The target was a NIPSNAP domain-containing protein from Actinomycetes, possibly just one domain of the full protein. Its site lay along a beta strand and the neighbouring helices and loops, and the binder was a nanobody of 121 residues. Nothing was measured in the lab: the structures were computed, and each effect was called from a prediction of the interface.

The target sequence was: MRTYELRAYTLSSREAFDSYRTVHYPRHPTGFAHHGVGLHGLWTAQDGSLVLYALVSYAEGEDPEKVAERFMRSAEFQADMAGFDPSTIVDVTTTRFKPSAGSPLL

The starting nanobody was: QVQLQESGGGLVQPGGSLRLSCAASGRTSNAKSVSWFRQAPGKEREFVAVAFTASGFTFYADSVQGRFTVSRDDAKNTVYLQMNSLKPEDTAVYYCAINIRETPTDPERYWGQGTQVTVSS

Predicted complex (target, then binder):
């Protein structure tokens, strides 16, 4: 079974949020696939908070921290983030899940 | 309300190492991230590295990837930047910055005064 992880990215401004959400994060799936990472959804908060929620998954047996570090050191990640100021990401939180019986994501 | 003081800068030969410190005081309990920036003469301030408090996630500028490492000592309320394999291009004033979120949509950033790093033979 894959490990699932909900990531919440808080941005410092509306402009950074819109850029990260609509330009930079959507570039990740190609590089994600090369590292065994799946992207299952991108969501915004209903209350207007500048938070992008991403549900990702990691291949069975992989250490999520090591996979994420490897991706972020990659040329793919650098290309994905070209033109974006990473200091506008002011918080990143994560929650991990195992699939439960009846989940459509296994 | 939050004060940051960088230290550990100096003159070093190419290929050398330095460890910068960023000591924080004041209201830091809601700190979300600590980051490092640098500014060379005549250039705009540029991002170097960030460490996020909750996730422990770190992220580096391409130009320093693999050479610099951010770490934290929560007991000392201090963040470090270990700089290895230094190049003349790393010469700059280095600043630490801390992001504190007062509300979900209105983070507040505080800056240190800077510490000079000079890489020259």

Numbering ran sequentially along each chain, not by an antibody scheme. At the start, the nanobody's CDR2 lay against target residues Ile89 to Val92, while its framework Phe37 and Phe47 rested on target Ser87. Every mutation was made in the nanobody, on the best design so far, called the parent.

The first variant was S55G, in CDR2, where the serine hydrogen-bonded to the backbone of target Val92. For binding to the target, it was predicted to be detrimental. The nanobody could no longer be placed reliably, perhaps because glycine has no hydroxyl to make that bond and loosens the loop.

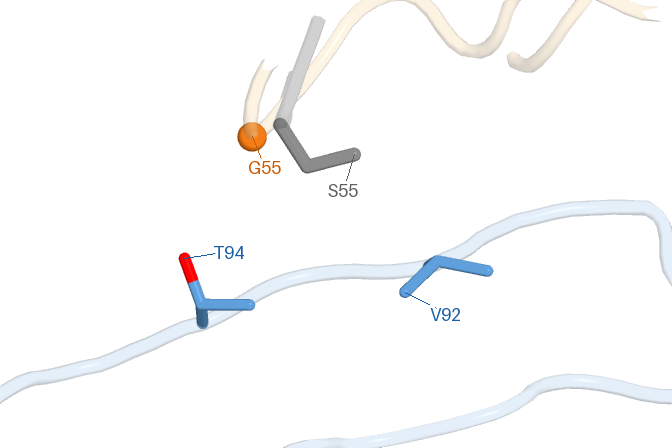
S55G overlaid on the parent's pose near target Val92 and Thr94, with the old side chain gray, the new one orange and target residues blue. The close-ups each come from a single predicted structure, whose polar contacts are dashed; the discussion ignores those that don't recur across predictions.

S55L changed the same serine, together with R109T in CDR3, where the arginine hydrogen-bonded to the backbone of target Ser87. When these were introduced into the parent, predicted binding was greatly weakened. No dependable pose emerged. Leucine cannot hydrogen-bond through its side chain and threonine lacks arginine's reach, so both anchors may have gone.

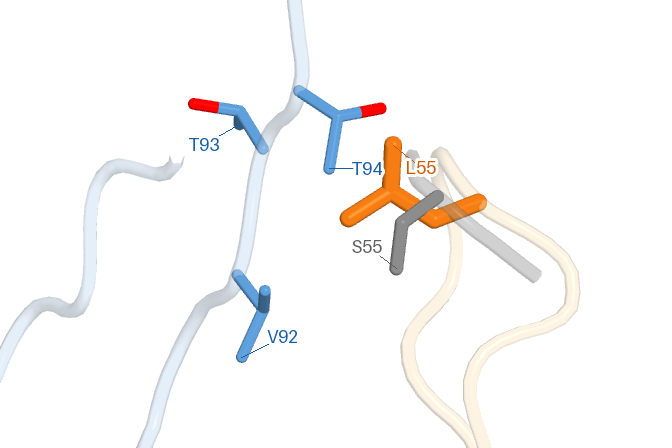
S55L overlaid on the parent's pose, with target Val92, Thr93 and Thr94.

Next came K32W, S33G and R109Y. In CDR1, Lys32 lay against target Asp91 and Ser33 grazed target Val90, while Arg109 held its backbone bond. Relative to the parent, the trio made the modelled interaction much weaker. The pose was uncertain, and no single mutation could be blamed.

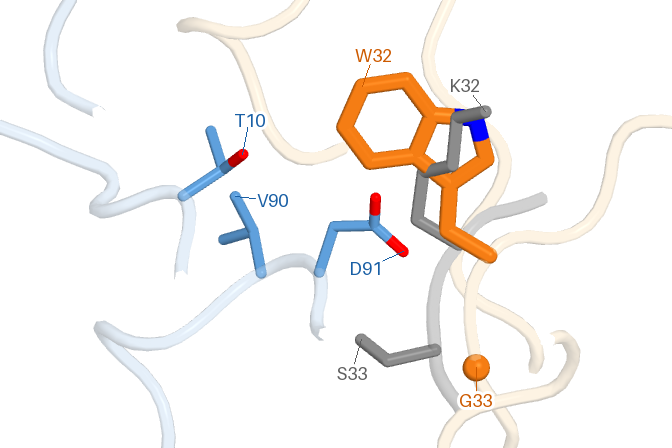
K32W and S33G, with target Thr10, Val90 and Asp91.

K32L was paired with F59S in CDR2, where the phenylalanine sat against target Phe77 and Pro86. Per the model, binding moved downward. Leu32 met target Val90 and Asp91, and nanobody Ser33 gained a bond to the Val90 backbone, but Ser59 made no lasting contact. Uncovering that hydrophobic patch was a plausible cost.

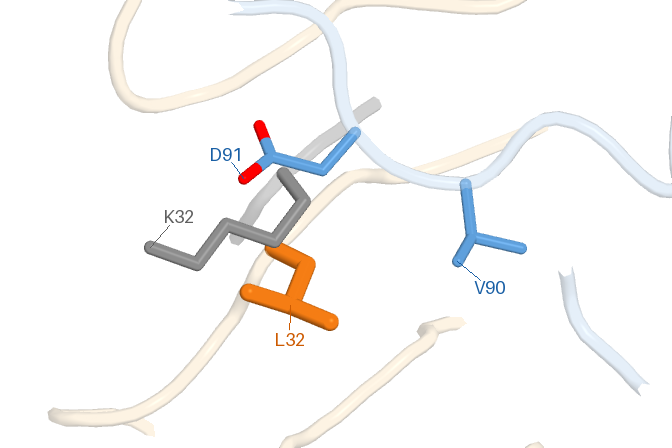
K32L, with target Val90 and Asp91.

F52Y altered the CDR2 ring lying across target Ile89 to Val92, and T105W altered a CDR3 residue with no stable contact. The predicted binding of this variant was sharply diminished. Its placement was unreliable; a buried hydroxyl or the bulky tryptophan could have been responsible.

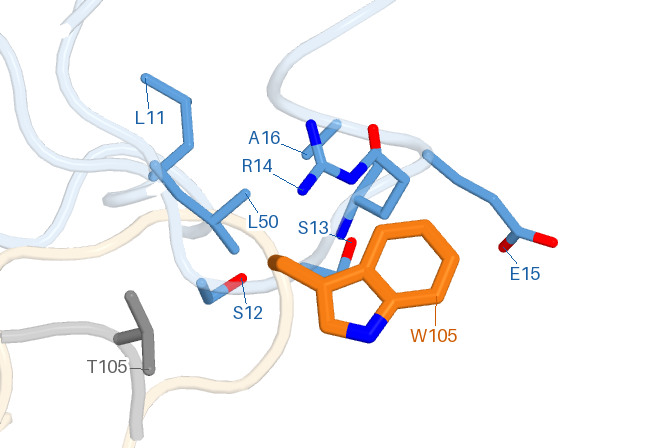
T105W overlaid on the parent's pose, with target Leu11 to Ala16 and Leu50.

S33G and S55D replaced the serines that brushed target Val90 and bonded to target Val92. Once they were introduced, the computed interaction weakened, and the pose was again unresolved. Aspartate normally cannot donate a hydrogen bond, and all the substitutions tried at position 55 were consistent with a need for serine's small hydroxyl side chain.

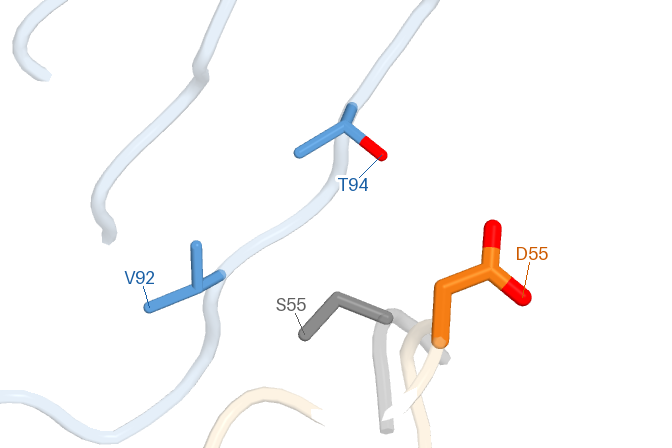
S55D overlaid on the parent's pose, with target Val92 and Thr94.

F52L then changed only the ring over target Ile89 to Val92. For binding, it was predicted to be severely detrimental, leaving no trustworthy pose. Leucine is hydrophobic too, so this stretch seemed to need phenylalanine's broad, flat face.

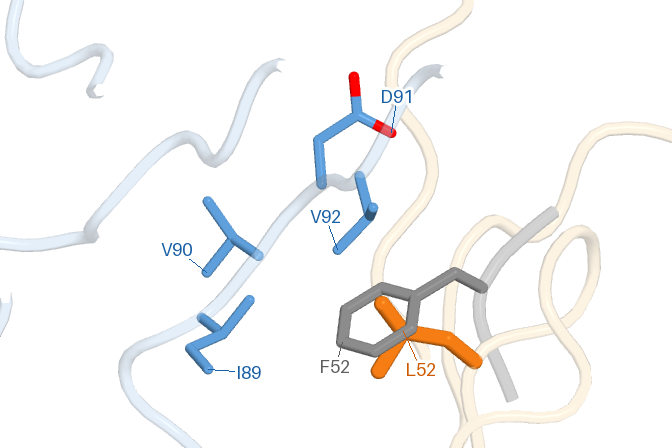
F52L, with target Ile89, Val90, Asp91 and Val92.

T58N changed a CDR2 residue that only skimmed target Met72. When it was introduced, predicted binding improved, and this variant became the parent. Asn58 touched no more than the threonine had, but nanobody Phe57 gained target Glu65 and Thr94, and Ser33 bonded to the target's Val90 backbone. The effect was probably indirect, through how the loop sat.

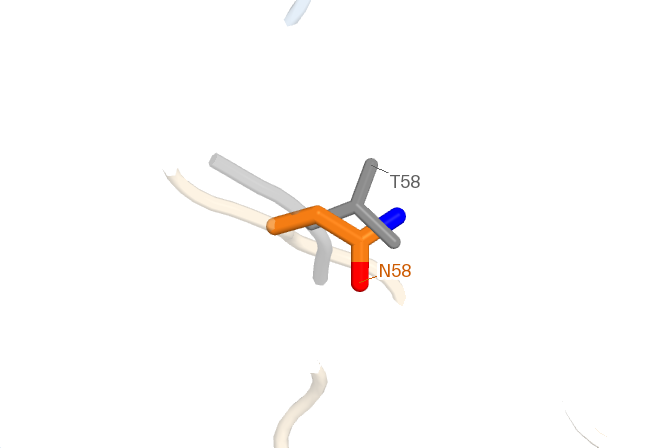
T58N, with no target residue close enough to draw.

F59L came with P104K. Phe59 now covered target Met72, Phe77, Pro86 and Ile89, while Pro104 in CDR3 had no steady partner. Relative to the parent, the pair made the modelled interaction stronger, and both were kept. Leu59 retained only Met72 and Phe77, and Lys104 just reached target Asp47. Charge attraction may have helped, but the contacts did not clearly explain the gain.

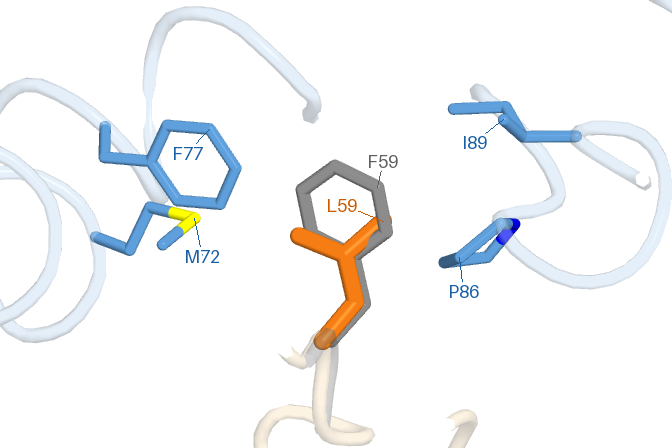
F59L, with target Met72, Phe77, Pro86 and Ile89.

F52N and L59Y changed the ring on the target strand and the leucine on target Met72 and Phe77. Per the model, binding went down. The pose shifted, and although Tyr59 spread onto target Met81, Pro86 and Ile89, Asn52 kept only Val92. As with F52L, losing the ring at position 52 was the likely problem.

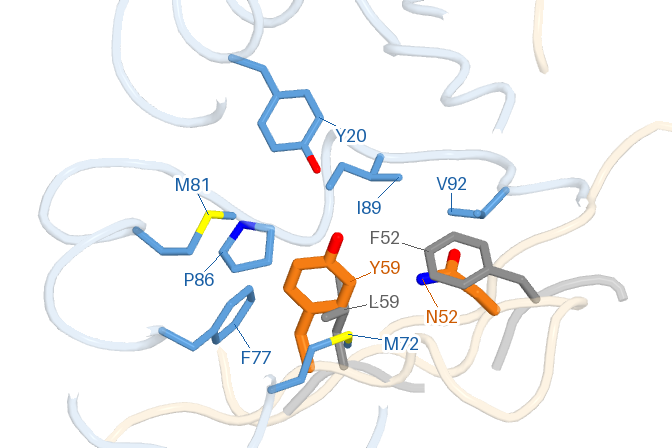
L59Y and F52N, with target Tyr20, Met72, Phe77, Met81, Pro86, Ile89 and Val92.

G56K, at a CDR2 glycine just within reach of target Glu65, was combined with R109L, at the arginine bonded to target Ser87. This variant's predicted binding was diminished. Lys56 leaned on Glu65, but Leu109 lost hold of the target, and the bond from nanobody Ser33 disappeared. The opposite charge apparently could not make up for those losses.

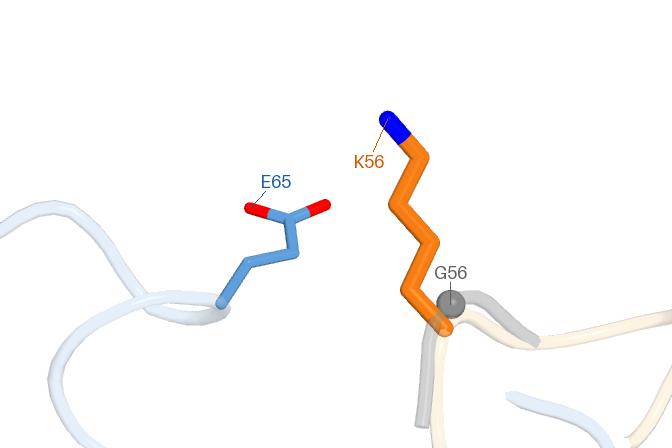
G56K, with target Glu65.

Then came A54M, F57L and P107Y. Ala54 touched target Thr93, Phe57 touched target Arg7 and Met72, and Pro107 touched target Val90. Once these were introduced, the computed interaction persisted essentially unaltered, and the parent stayed. Met54 kept Thr93, Leu57 traded Arg7 for target Ala68, and Tyr107 added target Thr10. These positions may have tolerated other hydrophobic shapes, or gains and losses may have cancelled.

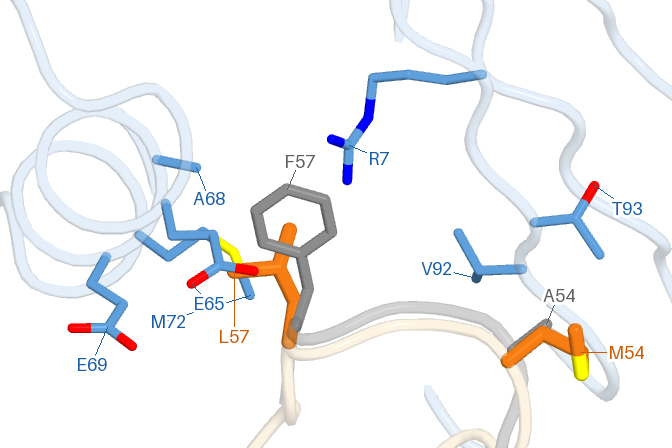
F57L and A54M, with target Arg7, Glu65, Ala68, Glu69, Met72, Val92 and Thr93.

A54S changed the alanine on target Thr93, alongside R101M in CDR3. That arginine had originally formed a salt bridge with target Asp91, but by now merely grazed target Thr10. For binding, the pair was predicted to be beneficial, and it was carried forward. Met101 settled against Thr10, Ser54 lightly touched the strand, and nanobody Pro107 moved from target Val90 to Ser12. Exchanging an underused charge for packing may have helped.

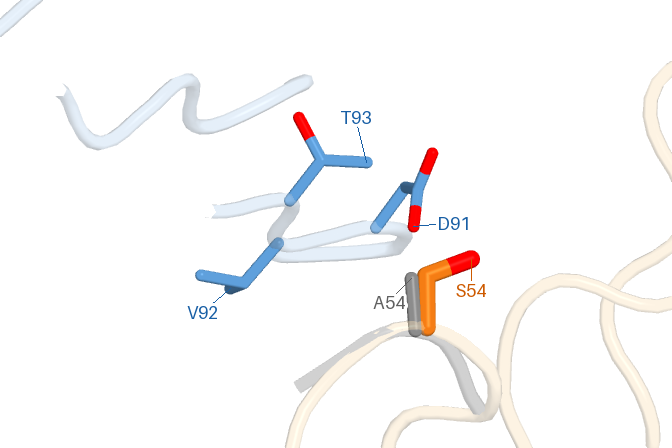
A54S, with target Asp91, Val92 and Thr93.

L59Q and N99L replaced the leucine on target Phe77 and a CDR3 asparagine on target Val90. When they were introduced, predicted binding was greatly weakened. Leu99 still met Val90, but Gln59 only skimmed the hydrophobic patch, and the bond from nanobody Ser33 was lost, although Lys32 gained a salt bridge to target Asp91. Like serine earlier, glutamine was probably too polar for position 59.

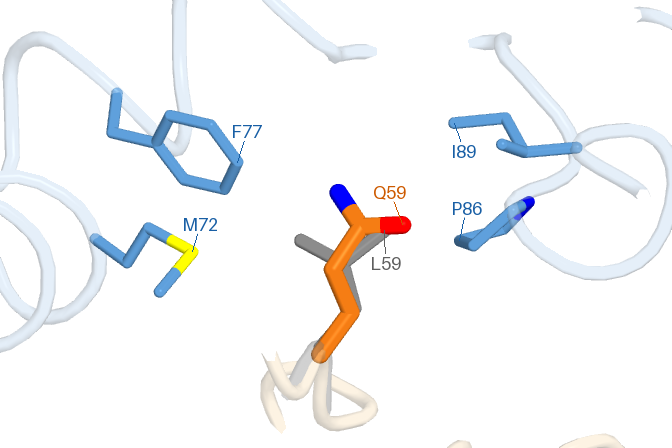
L59Q, with target Met72, Phe77, Pro86 and Ile89.

The next variant combined G56D, L59F, T105N and E108R. Gly56 grazed target Glu65, Leu59 touched target Phe77, Thr105 touched target Ser49, and Glu108 had no stable contact. Relative to the parent, the modelled interaction grew stronger, and this became the new parent. The restored Phe59 covered target Met72, Phe77 and Ile89. Asn105 hydrogen-bonded to the backbone of target Gly48 and Leu50, and Lys104 to that of Asp47. Arg108 remained free, and Asp56 sat close to the like-charged Glu65. The new grip on the target loop and the fuller packing were plausible causes, though neither was isolated.

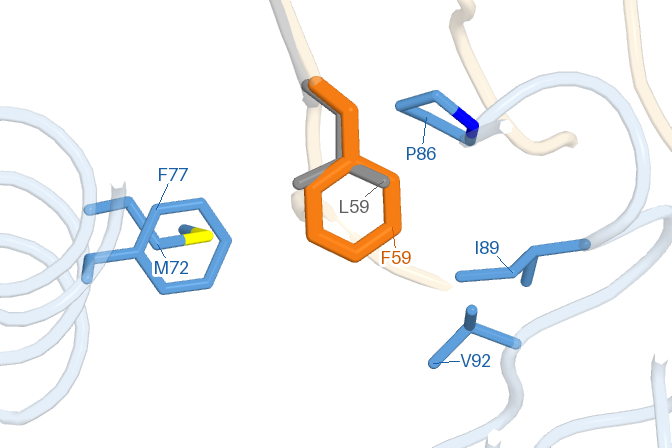
L59F, with target Met72, Phe77, Pro86, Ile89 and Val92.

S54P and F57S changed the serine on target Thr93 and the ring on target Arg7, Met72, Val92 and Thr94. Per the model, binding declined. Ser57 hydrogen-bonded to Arg7, Pro54 touched Val92, and nanobody Asp56 paired with target Arg96, but Ser55 lost its backbone bond. Proline may have distorted the turn, while the small serine gave up most of the ring's packing.

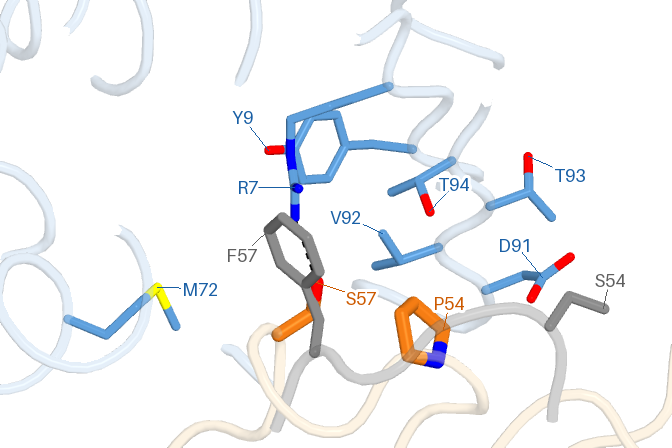
F57S and S54P, with target Arg7, Tyr9, Met72 and Asp91 to Thr94.

N99K and R109L changed the asparagine on target Val90 and the arginine bonded to target Ser87. The predicted binding of this variant was diminished. Leu109 again had no lasting contact, and Lys99 took over the bond to the Ser87 backbone. That replacement did not suffice, suggesting that it mattered which residue supplied the bond, or that lysine carried its own cost.

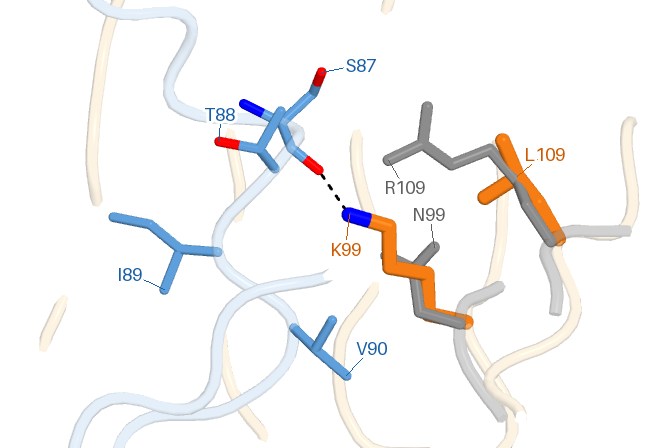
N99K and R109L, with target Ser87, Thr88, Ile89 and Val90.

V34S, N58A and T103G changed a residue in each CDR. Asn58 brushed target Met72, and the others had no steady contact. Once they were introduced, the computed interaction strengthened, and all were kept. None gained a contact itself, but nanobody Lys32 and Met101 reached target Val90 as Asn99 left it, and Phe59 regained target Pro86. Smaller side chains may have let the loops settle, though the contacts gave no direct explanation.

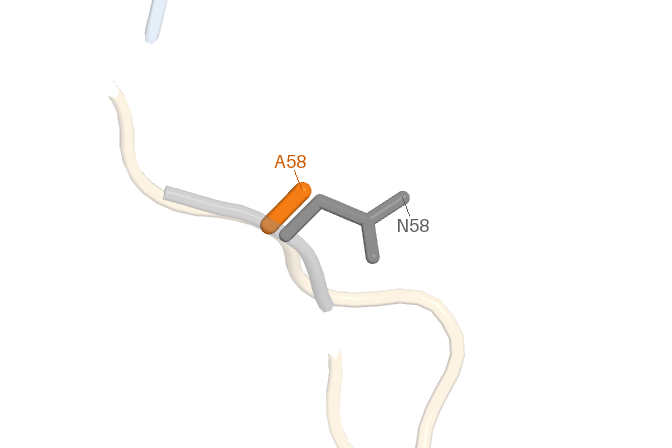
N58A, with no target residue close enough to draw.

That variant was the best overall, with a confidently modelled interface and predicted binding far better than at the start. It carried V34S, A54S, G56D, T58A, R101M, T103G, P104K, T105N and E108R.

Its sequence was: QVQLQESGGGLVQPGGSLRLSCAASGRTSNAKSSSWFRQAPGKEREFVAVAFTSSDFAFYADSVQGRFTVSRDDAKNTVYLQMNSLKPEDTAVYYCAINIMEGKNDPRRYWGQGTQVTVSS

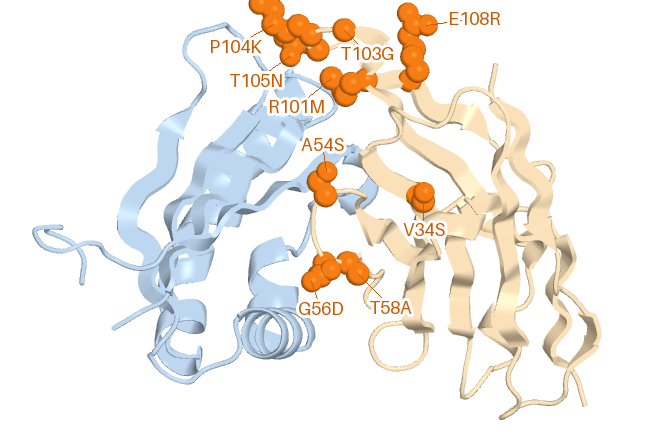
The final complex, with the target pale blue, the nanobody pale orange and side chains differing from the start as orange spheres.

So what did this target want? The predictions favored hydrophobic cover combined with hydrogen bonds to its backbone. On the nanobody, that meant Phe52 across target Ile89 to Val92, phenylalanine or leucine at 59 against target Phe77, and a large hydrophobic side chain at 57 near target Met72. Framework Phe37 and Phe47 also stayed in contact, but were never varied. The backbone bonds ran from nanobody Ser55 to target Val92, Ser33 to Val90, Arg109 to Ser87, and Lys104 and Asn105 to the loop from Asp47 to Leu50.

The predictions argued most clearly against replacing Phe52 or Ser55, each of which cost predicted binding when changed alone. They also disfavored serine or glutamine at 59, serine at 57 combined with proline at 54, and the loss of Arg109, although those changes were only ever seen alongside others. The gains came mostly from mutations around the edges of this core, in variants that left its anchors in place.